Biochemist: What surface does this minibinder cover on the probable cobalt-precorrin-6B C(15)-methyltransferase (decarboxylating) of Thermoplasma acidophilum?

The target is: MRMEGENWVYEVRGIPDEFFQRSEGIPMTKREIRIISLSDLRIRPGMRVMDIGCGSGSMTVEISNIIGENGSVTGLDVSGEAADLTMRNCRNLCRFSNYRIVISDVYKYDSDEEFDAVFVGGGTARIHDLFERIERMVHHASRVVVNAIQIHTAYLSLEEMNTRGYSGVNITQVMVSNGMRTSEGYAMIARNPVFIISGDAP

The starting binder is: GAEQDAKDLAKLKKQMRIAAKKMEETKAREDAGEDPAALQEKFLKYAKIFNLIEDFIEHMQENGGKAFVSGYTLEELTKALFERLEELFAEADA

Here is the predicted structure of the unmutated complex.
């Protein structure tokens, strides 16, 4: 069922965070991190894209709108609640019916489907096993982008990319603070820094 | 201290759940055909509350309660947050 409310209609990427439905305990990739991650994914119209750990669906929505009617995005999450929330956000905010939301453990996900780009926002508890699954999902030059809060996750992702022969491997740490009005002015509220690791599959 | 931080966290999580519930209720009313422009505005206000609380919880847990703005202790910032939340809920509820 699609929501009939007013949607984000501007050409600029980065839908404001408040446009998404939320549920406590289900994470969302926030706007600033989404913009950088989308840029690193290098997605184009017509691409097939995998969103591992889709959570609240903010990356799935953004990807859907970029790749257009001839592309496809698959959102994957182990949580049925997250998958439902992603579906609701897609119905409300996607301009195309080019998304599929799958409830599955990424480590058990078995498909012959290959993707031009893979985004990882979750499912990083077993990085080596994760990259074994990603290897089956990609072709030469597929873009892979991993968002990580913990340094161990970021380091292991870099190590896997380097060991497997990825090219153009990069890591950026992004720190975002947002202002909150107080009686005396503004205080800054700092979010968790996010490592963004990217590379091209061999 | 740690005991007060735990109490503040529990209160914030409760208010976060309230904001989420209000977002859900608002969207359901819009789906039922009520005034979509007014209800979309309400939804955005509750979503901003949810996202502010979520960001603050990260601030408490990861940054040791320090903001980049000098002069605020975690206790002072938490008090300011609860005052701001009262204002924001009042605006959204109207």
């Amino acid at each position: 069922m699609r929501m009939e409310g007013e949607n984000w209609v501007y050409e600029v990427r980065g839908i404001p965070d408040e446009f998404f439905q939320r549920s406590e305990g289900i994470p969302m990739t926030k706007r600033e991190i989404r913009i950088i991650s989308l840029s690193d994914l290098r997605i184009r119209p017509g691409m097939r894209v995998m969103d591992i750990g889709c959570g609240s669906g903010s990356m799935t929505v953004e990807i859907s709108n970029i790749i257009g009617e001839n592309g496809s995005v698959t959102g994957l999450d182990v949580s049925g609640e997250a998958a439902d929330l992603t579906m609701r956000n897609c119905r409300n905010l996607c301009r195309f019916s080019n998304y599929r939301i799958v409830i599955s453990d990424v480590y058990k996900y078995d498909s012959d489907e290959e993707f031009d780009a893979v985004f990882v926002g979750g499912g990083t508890a077993r990085i080596h096993d994760l990259f074994e699954r990603i290897e089956r999902m990609v072709h030469h030059a597929s873009r892979v982008v991993v968002n990580a809060i913990q340094i161990h996750t970021a380091y292991l992702s870099l190590e896997e990319m380097n060991t497997r022969g990825y090219s153009g491997v990069n890591i950026t740490q992004v720190m975002v603070s947002n202002g909150m009005r107080t009686s005396e002015g503004y205080a800054m509220i700092a979010r968790n820094p996010v490592f963004i690791i990217s590379g091209d599959a061999p | 201290g740690a005991e007060q931080d735990a109490k503040d966290l529990a209160k914030l999580k409760k208010q976060m759940r309230i904001a989420a519930k209000k977002m859900e209720e608002t969207k359901a009313r819009e789906d039922a055909g009520e005034d979509p422009a007014a209800l979309q505005e309400k939804f955005l206000k509750y979503a901003k509350i949810f996202n502010l609380i979520e960001d603050f919880i990260e601030h408490m847990q990861e940054n040791g309660g320090k903001a980049f703005v000098s002069g605020y202790t975690l206790e002072e910032l938490t008090k300011a947050l609860f005052e701001r939340l009262e204002e924001l809920f009042a605006e959204a509820d109207a």

Structural biologist: It spans a charged patch around target Glu18, Arg22, Glu24 and Lys30, and a greasier stretch of strands carrying Met180 and Ile189. All structures here are computed rather than measured, and each change's effect is inferred from how a model rates the interface.

Biochemist: Let's keep changed residues on the binder and their contact partners on the target. What about Glu24Asp + Glu30Ile?

Structural biologist: In helix 1, binder Glu24 has no steady partner and Glu30 grazes Gly5. A slight predicted gain makes this the baseline. Ile30 holds nothing, but Asp24 forms a salt bridge with Arg88, which may explain it.

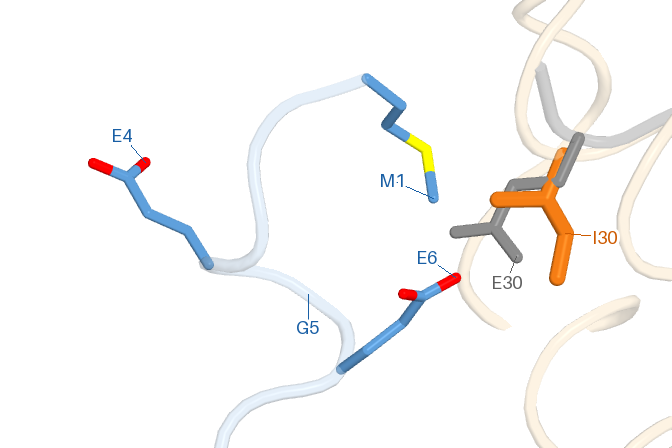
Glu30Ile near target Gly5 and Glu6, with the old side chain gray, the new orange and target residues blue. Dashes in these pictures mark polar contacts in a single prediction; a bond that most other predictions lack is treated as absent in the text.

Biochemist: And Asp55Trp + His59Glu + Ala80Met?

Structural biologist: In helix 2, Asp55 pairs with Lys30, while His59 meets Ile189 and hydrogen-bonds to Ala190's backbone. Ala80 skims Thr182. The variant is predicted to be harmless, but only gains are carried forward. Trp55 reaches Asn178 and Met80 rests against Thr182, perhaps offsetting the lost polar bonds.

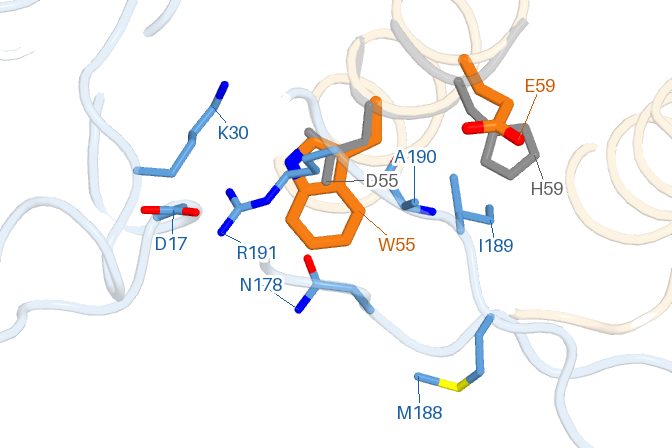
Asp55Trp + His59Glu with target Lys30, Asn178 and Ile189.

Biochemist: How does Gln40Met + His59Phe + Glu62Gln fare?

Structural biologist: Gln40 brushes Phe19, His59 bonds to Ala190, and loop residue Glu62 touches Asn192. The predicted effect is neutral. Phe59 cannot hydrogen-bond to Ala190's backbone, but Gln62 does, possibly an even trade.

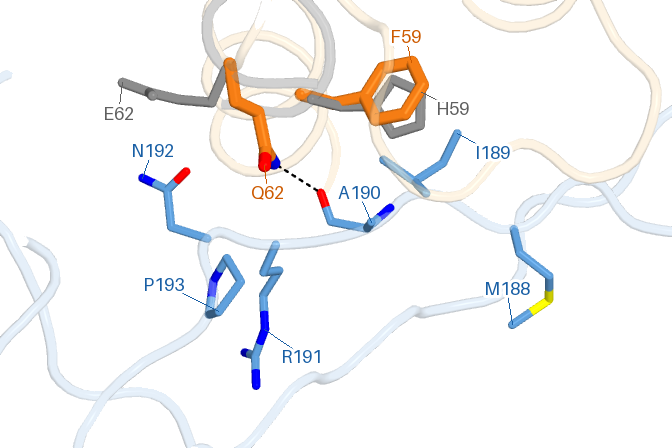
His59Phe + Glu62Gln beside target Ile189, Ala190 and Asn192.

Biochemist: What about Ala20Tyr + Ile30Arg + Leu44Trp?

Structural biologist: Ala20 grazes Arg22, Ile30 is free, and Leu44 lies against Glu18 and Phe19. This is predicted to bind worse. Tyr20 adds Ser23, Arg30 pairs with Glu6 and Trp44 adds Met3, but helix 1 loses contacts with target Gln21 and Glu24, suggesting the bulk displaces it.

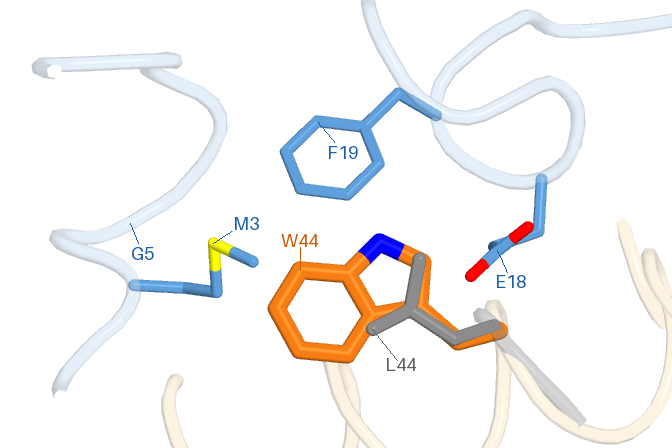
Leu44Trp with target Met3, Glu18 and Phe19.

Biochemist: And Ile30Met + Lys48Arg + His59Phe?

Structural biologist: Ile30 has no partner, Lys48 touches Glu18, and His59 meets Ile189 and Ala190. Predicted binding is about unchanged. Arg48 gains a salt bridge to Glu18, perhaps balancing the hydrogen bond that Phe59 gives up.

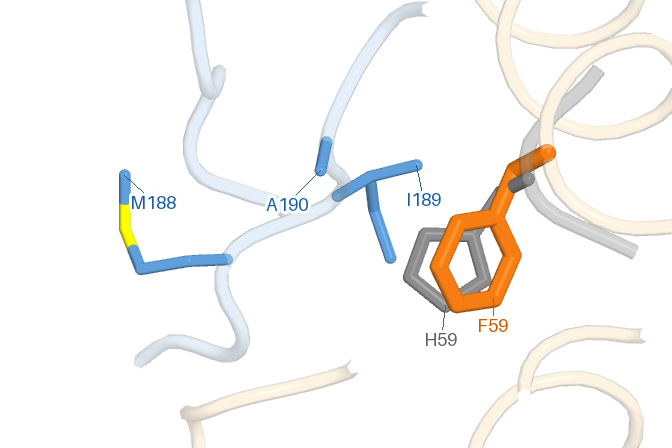
His59Phe beside target Ile189 and Ala190.

Biochemist: What happens with Phe50Gln + Phe56Leu + His59Tyr?

Structural biologist: All sit in helix 2, with Phe50 across Arg22, Ser23 and Glu24, and the others against Ile189. The predicted loss is large. The binder has no reliable placement, so there are no contacts to read, though removing two phenylalanine rings may strip away important packing.

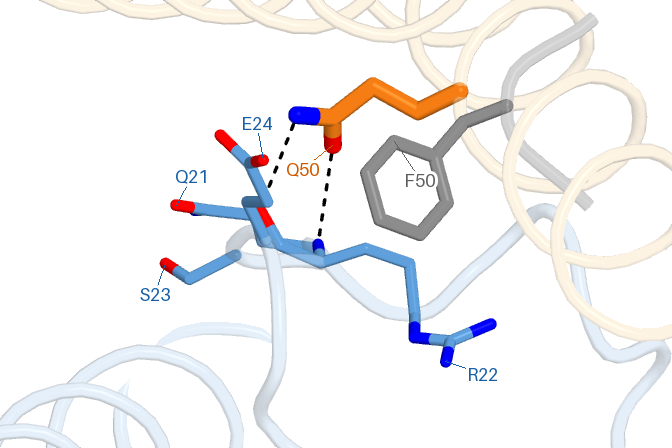
Phe50Gln with target Arg22, Ser23 and Glu24.

Biochemist: And Gln40Met + Ala47Gly + Leu81Ala?

Structural biologist: Gln40 brushes Phe19, Ala47 meets Glu18, and Leu81 in helix 3 touches Met180. This is predicted to stabilize the complex and becomes the baseline. Met40 reaches Glu6, Ala81 keeps Met180, and binder Asp24 and Lys27 gain target Gln21 and Asn92, respectively. Smaller side chains may let the helices settle differently, though no change is isolated.

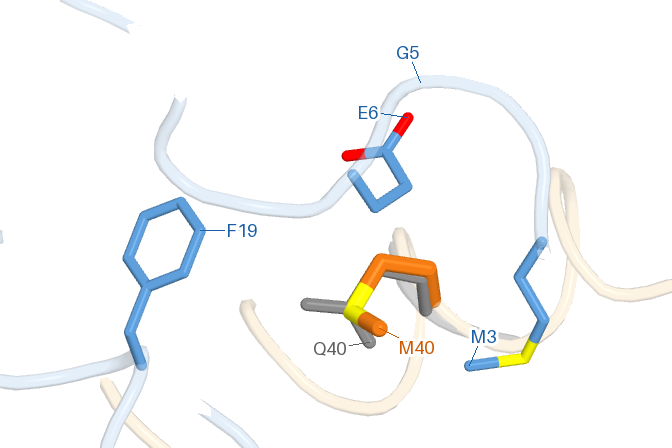
Gln40Met near target Glu6 and Phe19.

Biochemist: What about Phe43Leu + Phe50Lys + Val69Glu?

Structural biologist: Phe43 contacts Phe19 and Gln21, Phe50 covers Arg22 through Glu24, and Val69 skims Met188. The predicted effect is strongly negative. Leu43 shifts to Met3, Lys50 keeps only Arg22, and binder Arg17 loses its salt bridge to target Glu24. The rings probably help seat the binder on this loop.

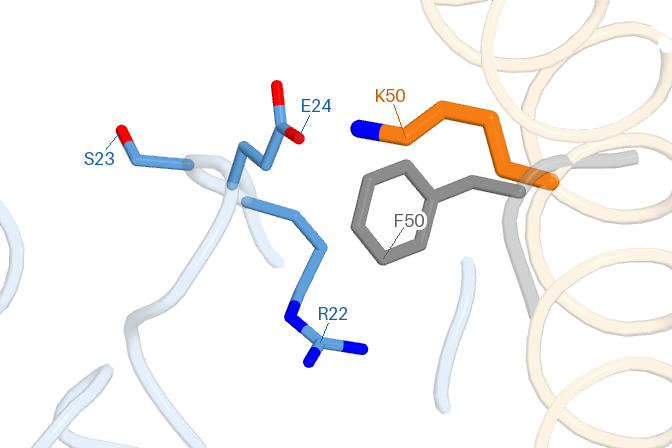
Phe50Lys with target Arg22, Ser23 and Glu24.

Biochemist: How about Met40Gln + Glu62Met + Ser70Gln?

Structural biologist: Met40 touches Glu6, Glu62 touches Asn192, and Ser70 grazes Met188. Neither gain nor loss is predicted. Met62 moves onto Ala190 and Arg191, while Gln40 hydrogen-bonds to Asn7 and Gln70 to Met188's backbone. Such bonds may merely replace those to water.

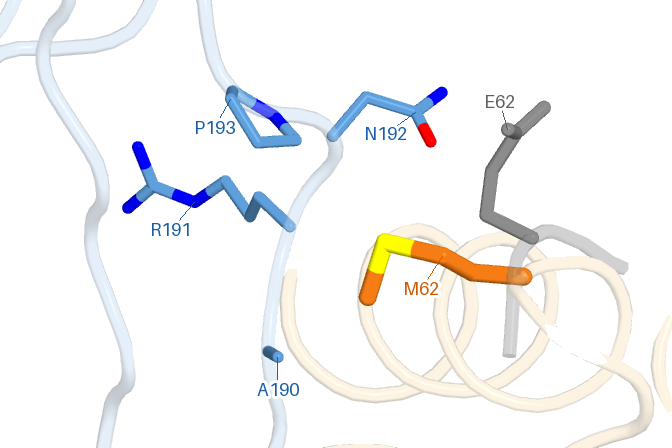
Glu62Met beside target Ala190, Arg191 and Asn192.

Biochemist: And Lys27Arg + Asn51Asp + Ala81Met?

Structural biologist: Lys27 hydrogen-bonds to Asn92 and Asn51 to Arg22, while Ala81 meets Met180. The set is predicted to be harmless. Arg27 pairs with Glu6 and Asp51 with Lys30 and Arg191, but repulsion from nearby target Asp17 may cancel the benefit.

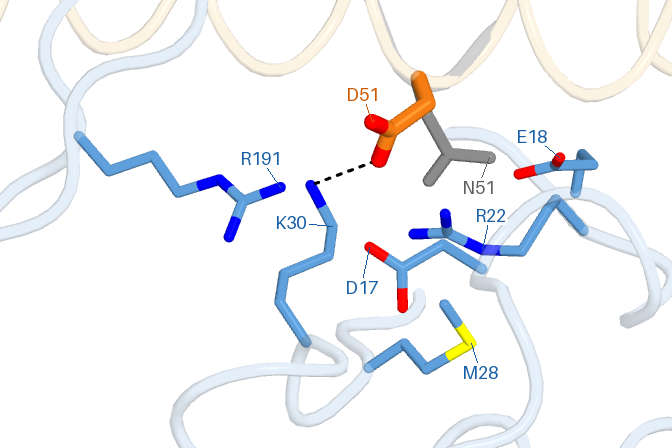
Asn51Asp among target Asp17, Arg22, Lys30 and Arg191.

Biochemist: What does His59Tyr + Met60Lys + Val69Ser do?

Structural biologist: His59 contacts Ile189 and Ala190, Met60 has no steady partner, and Val69 skims Met188. This is predicted to bind better and becomes the baseline. Tyr59 lies against the same pair without the hydrogen bond, and the others add nothing, so the contacts don't explain the gain.

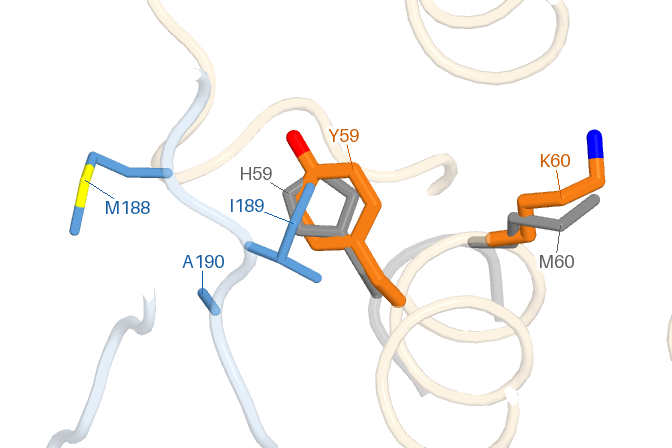
His59Tyr + Met60Lys near target Ile189 and Ala190.

Biochemist: And Lys27Leu + Ala37Phe + Arg84Lys?

Structural biologist: Lys27 meets Gln21 and Asn92, Ala37 is free, and Arg84 touches Met180 and the like-charged Arg181. The predicted effect is negligible. Leu27 loses Asn92 and Lys84 eases away from Arg181, perhaps trading a hydrogen bond for less repulsion.

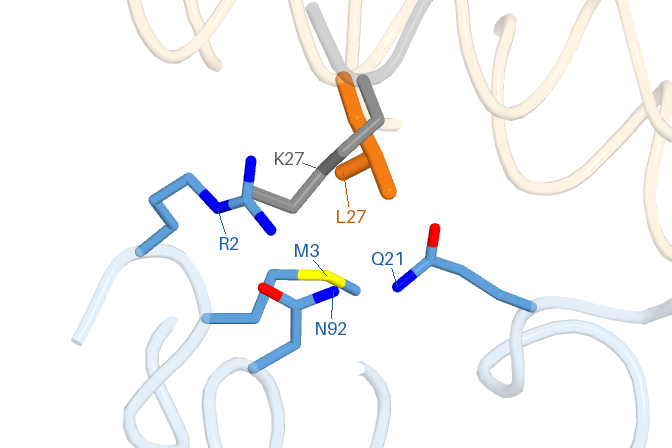
Lys27Leu with target Gln21 and Asn92.

Biochemist: What about Tyr59Phe + Glu62Gln + Phe68Lys?

Structural biologist: Tyr59 covers Ile189 and Ala190, Glu62 meets Asn192, and Phe68 touches Ala190. There is a predicted gain, so the baseline takes all three. Phe59 keeps its partners, Lys68 lets go, and Gln62 hydrogen-bonds to Asn192 and Ala190's backbone. An amide can donate bonds where a carboxylate cannot, which may help, although Phe59 with Gln62 brings no gain in the earlier background.

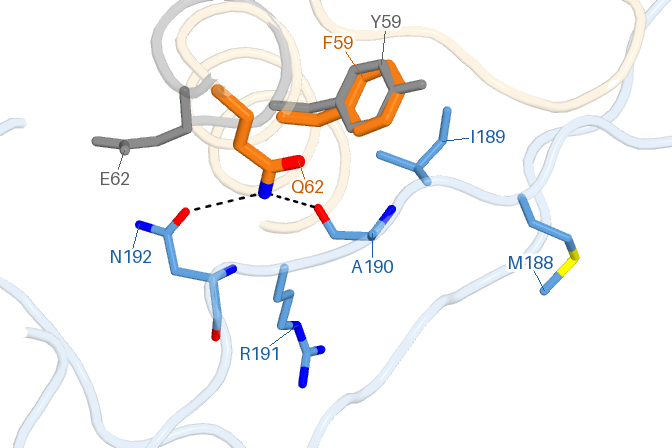
Tyr59Phe + Glu62Gln with target Ile189, Ala190 and Asn192.

Biochemist: And Ala37His + Phe59Leu + Leu77Met?

Structural biologist: Ala37 is free, Phe59 covers Ile189 and Ala190, and Leu77 grazes Met180 and Ala187. Together they are predicted to be harmful. Met77 rests on Ala187, but Leu59 loses Ala190, and binder Asp55 loses its salt bridge to Arg191. The fit along the strands may be disturbed.

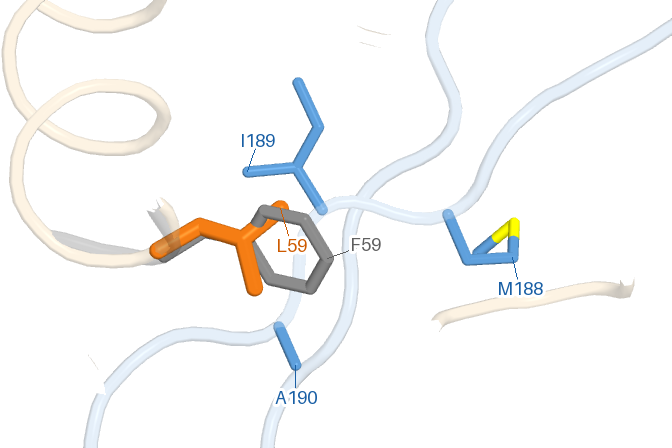
Phe59Leu beside target Ile189 and Ala190.

Biochemist: How does Asp24Lys + Leu44Arg + Gln62Glu fare?

Structural biologist: Asp24 bonds to Gln21 and Arg88, Leu44 meets Glu18 and Phe19, and Gln62 bonds to Ala190 and Asn192. This is predicted to destabilize the complex. Arg44 keeps both partners, but Lys24 faces the positive Arg88 and Glu62 forfeits the hydrogen bonds. Either could contribute.

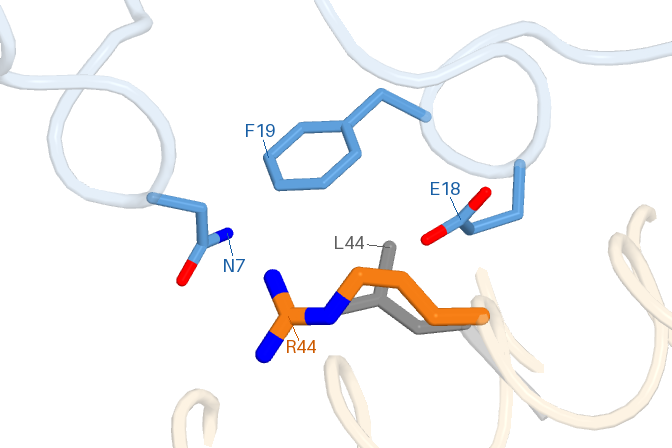
Leu44Arg with target Glu18 and Phe19.

Biochemist: And Asp24Glu + Ala37Glu + Leu44Pro?

Structural biologist: Asp24 and Leu44 have those same partners, and Ala37 has none. Predicted binding holds level. Binder Glu24 still pairs with Arg88 and Pro44 still meets Glu18 and Phe19, suggesting that either acid serves at position 24.

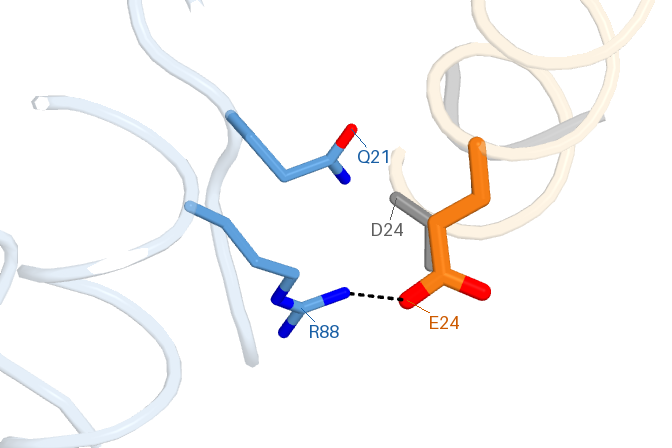
Asp24Glu with target Gln21 and Arg88.

Biochemist: What about Ala20Glu + Phe50Tyr + Glu58Gln?

Structural biologist: Ala20 grazes Arg22, Phe50 spans that loop, and Glu58 hydrogen-bonds to Asn192's backbone. These are predicted to be harmless. Gln58 keeps the bond. Tyr50 holds only Arg22 and binder Asp24 loses Arg88, but Glu20 bonds to target Glu24's backbone, possibly compensating.

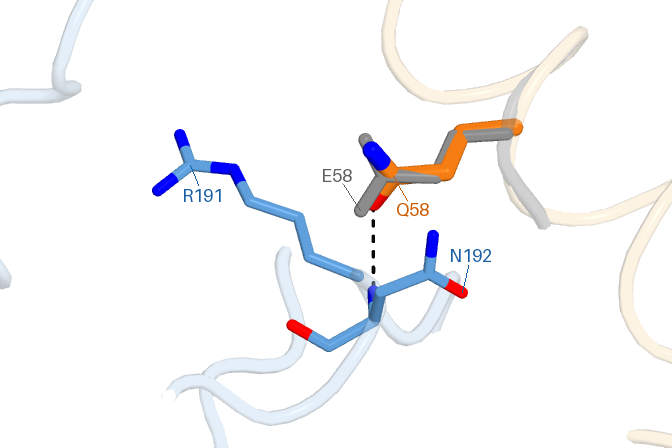
Glu58Gln beside target Arg191 and Asn192.

Biochemist: And Lys48Arg + Asn51Tyr + Gln62Phe?

Structural biologist: Lys48 touches Glu18, Asn51 hydrogen-bonds to Arg22, and Gln62 to Ala190 and Asn192. The result is a predicted loss. Arg48 pairs with Glu18, but Tyr51 switches to Asn178 and Phe62 merely leans on Asn192. Losing the amides' hydrogen bonds is a plausible cause.

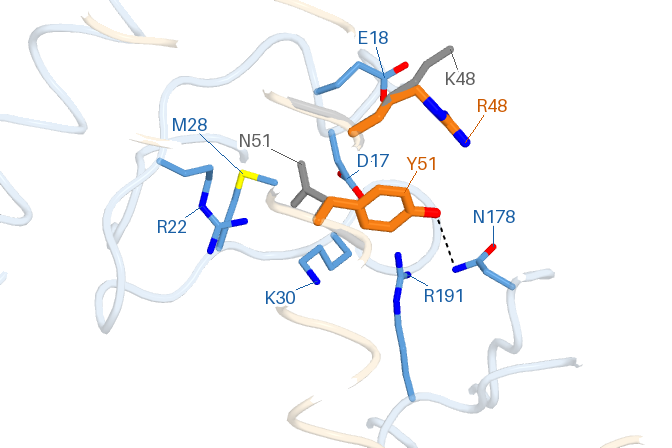
Asn51Tyr + Lys48Arg among target Glu18, Arg22 and Asn178.

Biochemist: Which design comes out best?

Structural biologist: The baseline reached with Tyr59Phe + Glu62Gln + Phe68Lys, which is predicted to bind far better than the start.

Its sequence is: GAEQDAKDLAKLKKQMRIAAKKMDETKARIDAGEDPAALMEKFLKYGKIFNLIEDFIEFKQQNGGKAKSSGYTLEELTKAAFERLEELFAEADA

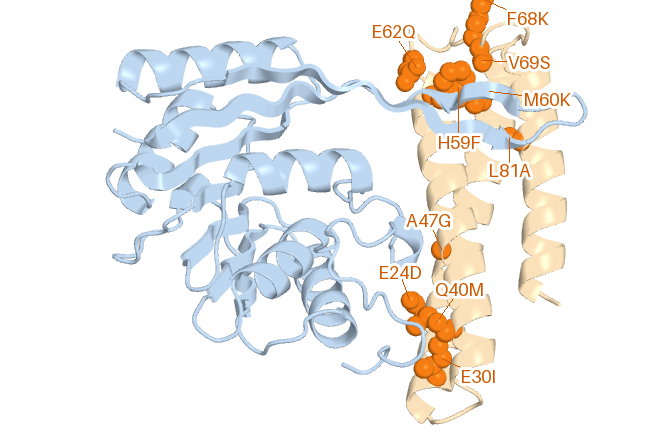
The final complex, with the target pale blue, the binder pale orange and side chains that differ from the start as orange spheres.

Biochemist: So what does this target want from a binder?

Structural biologist: The changes come in groups, so individual roles are inferred. At the charged patch, the predictions favor aromatic rings at binder positions 43 and 50, against target Phe19 through Glu24, and an acid at binder 24 facing Arg88. The best design also keeps binder Arg17 paired with target Glu24, and binder Asn51, Glu54 and Asp55 around target Arg22 and Lys30.

Along the strands, they favor an aromatic ring at binder 59 over Ile189 and Ala190, and glutamine at 62 to bond with Ala190 and Asn192. Small residues suit binder 47 and 81, while 40 is tolerant. They argue against a polar, nonaromatic residue at 50, a positive charge at 24, rings replacing the amides at 51 and 62, and combined bulk at 20, 30 and 44.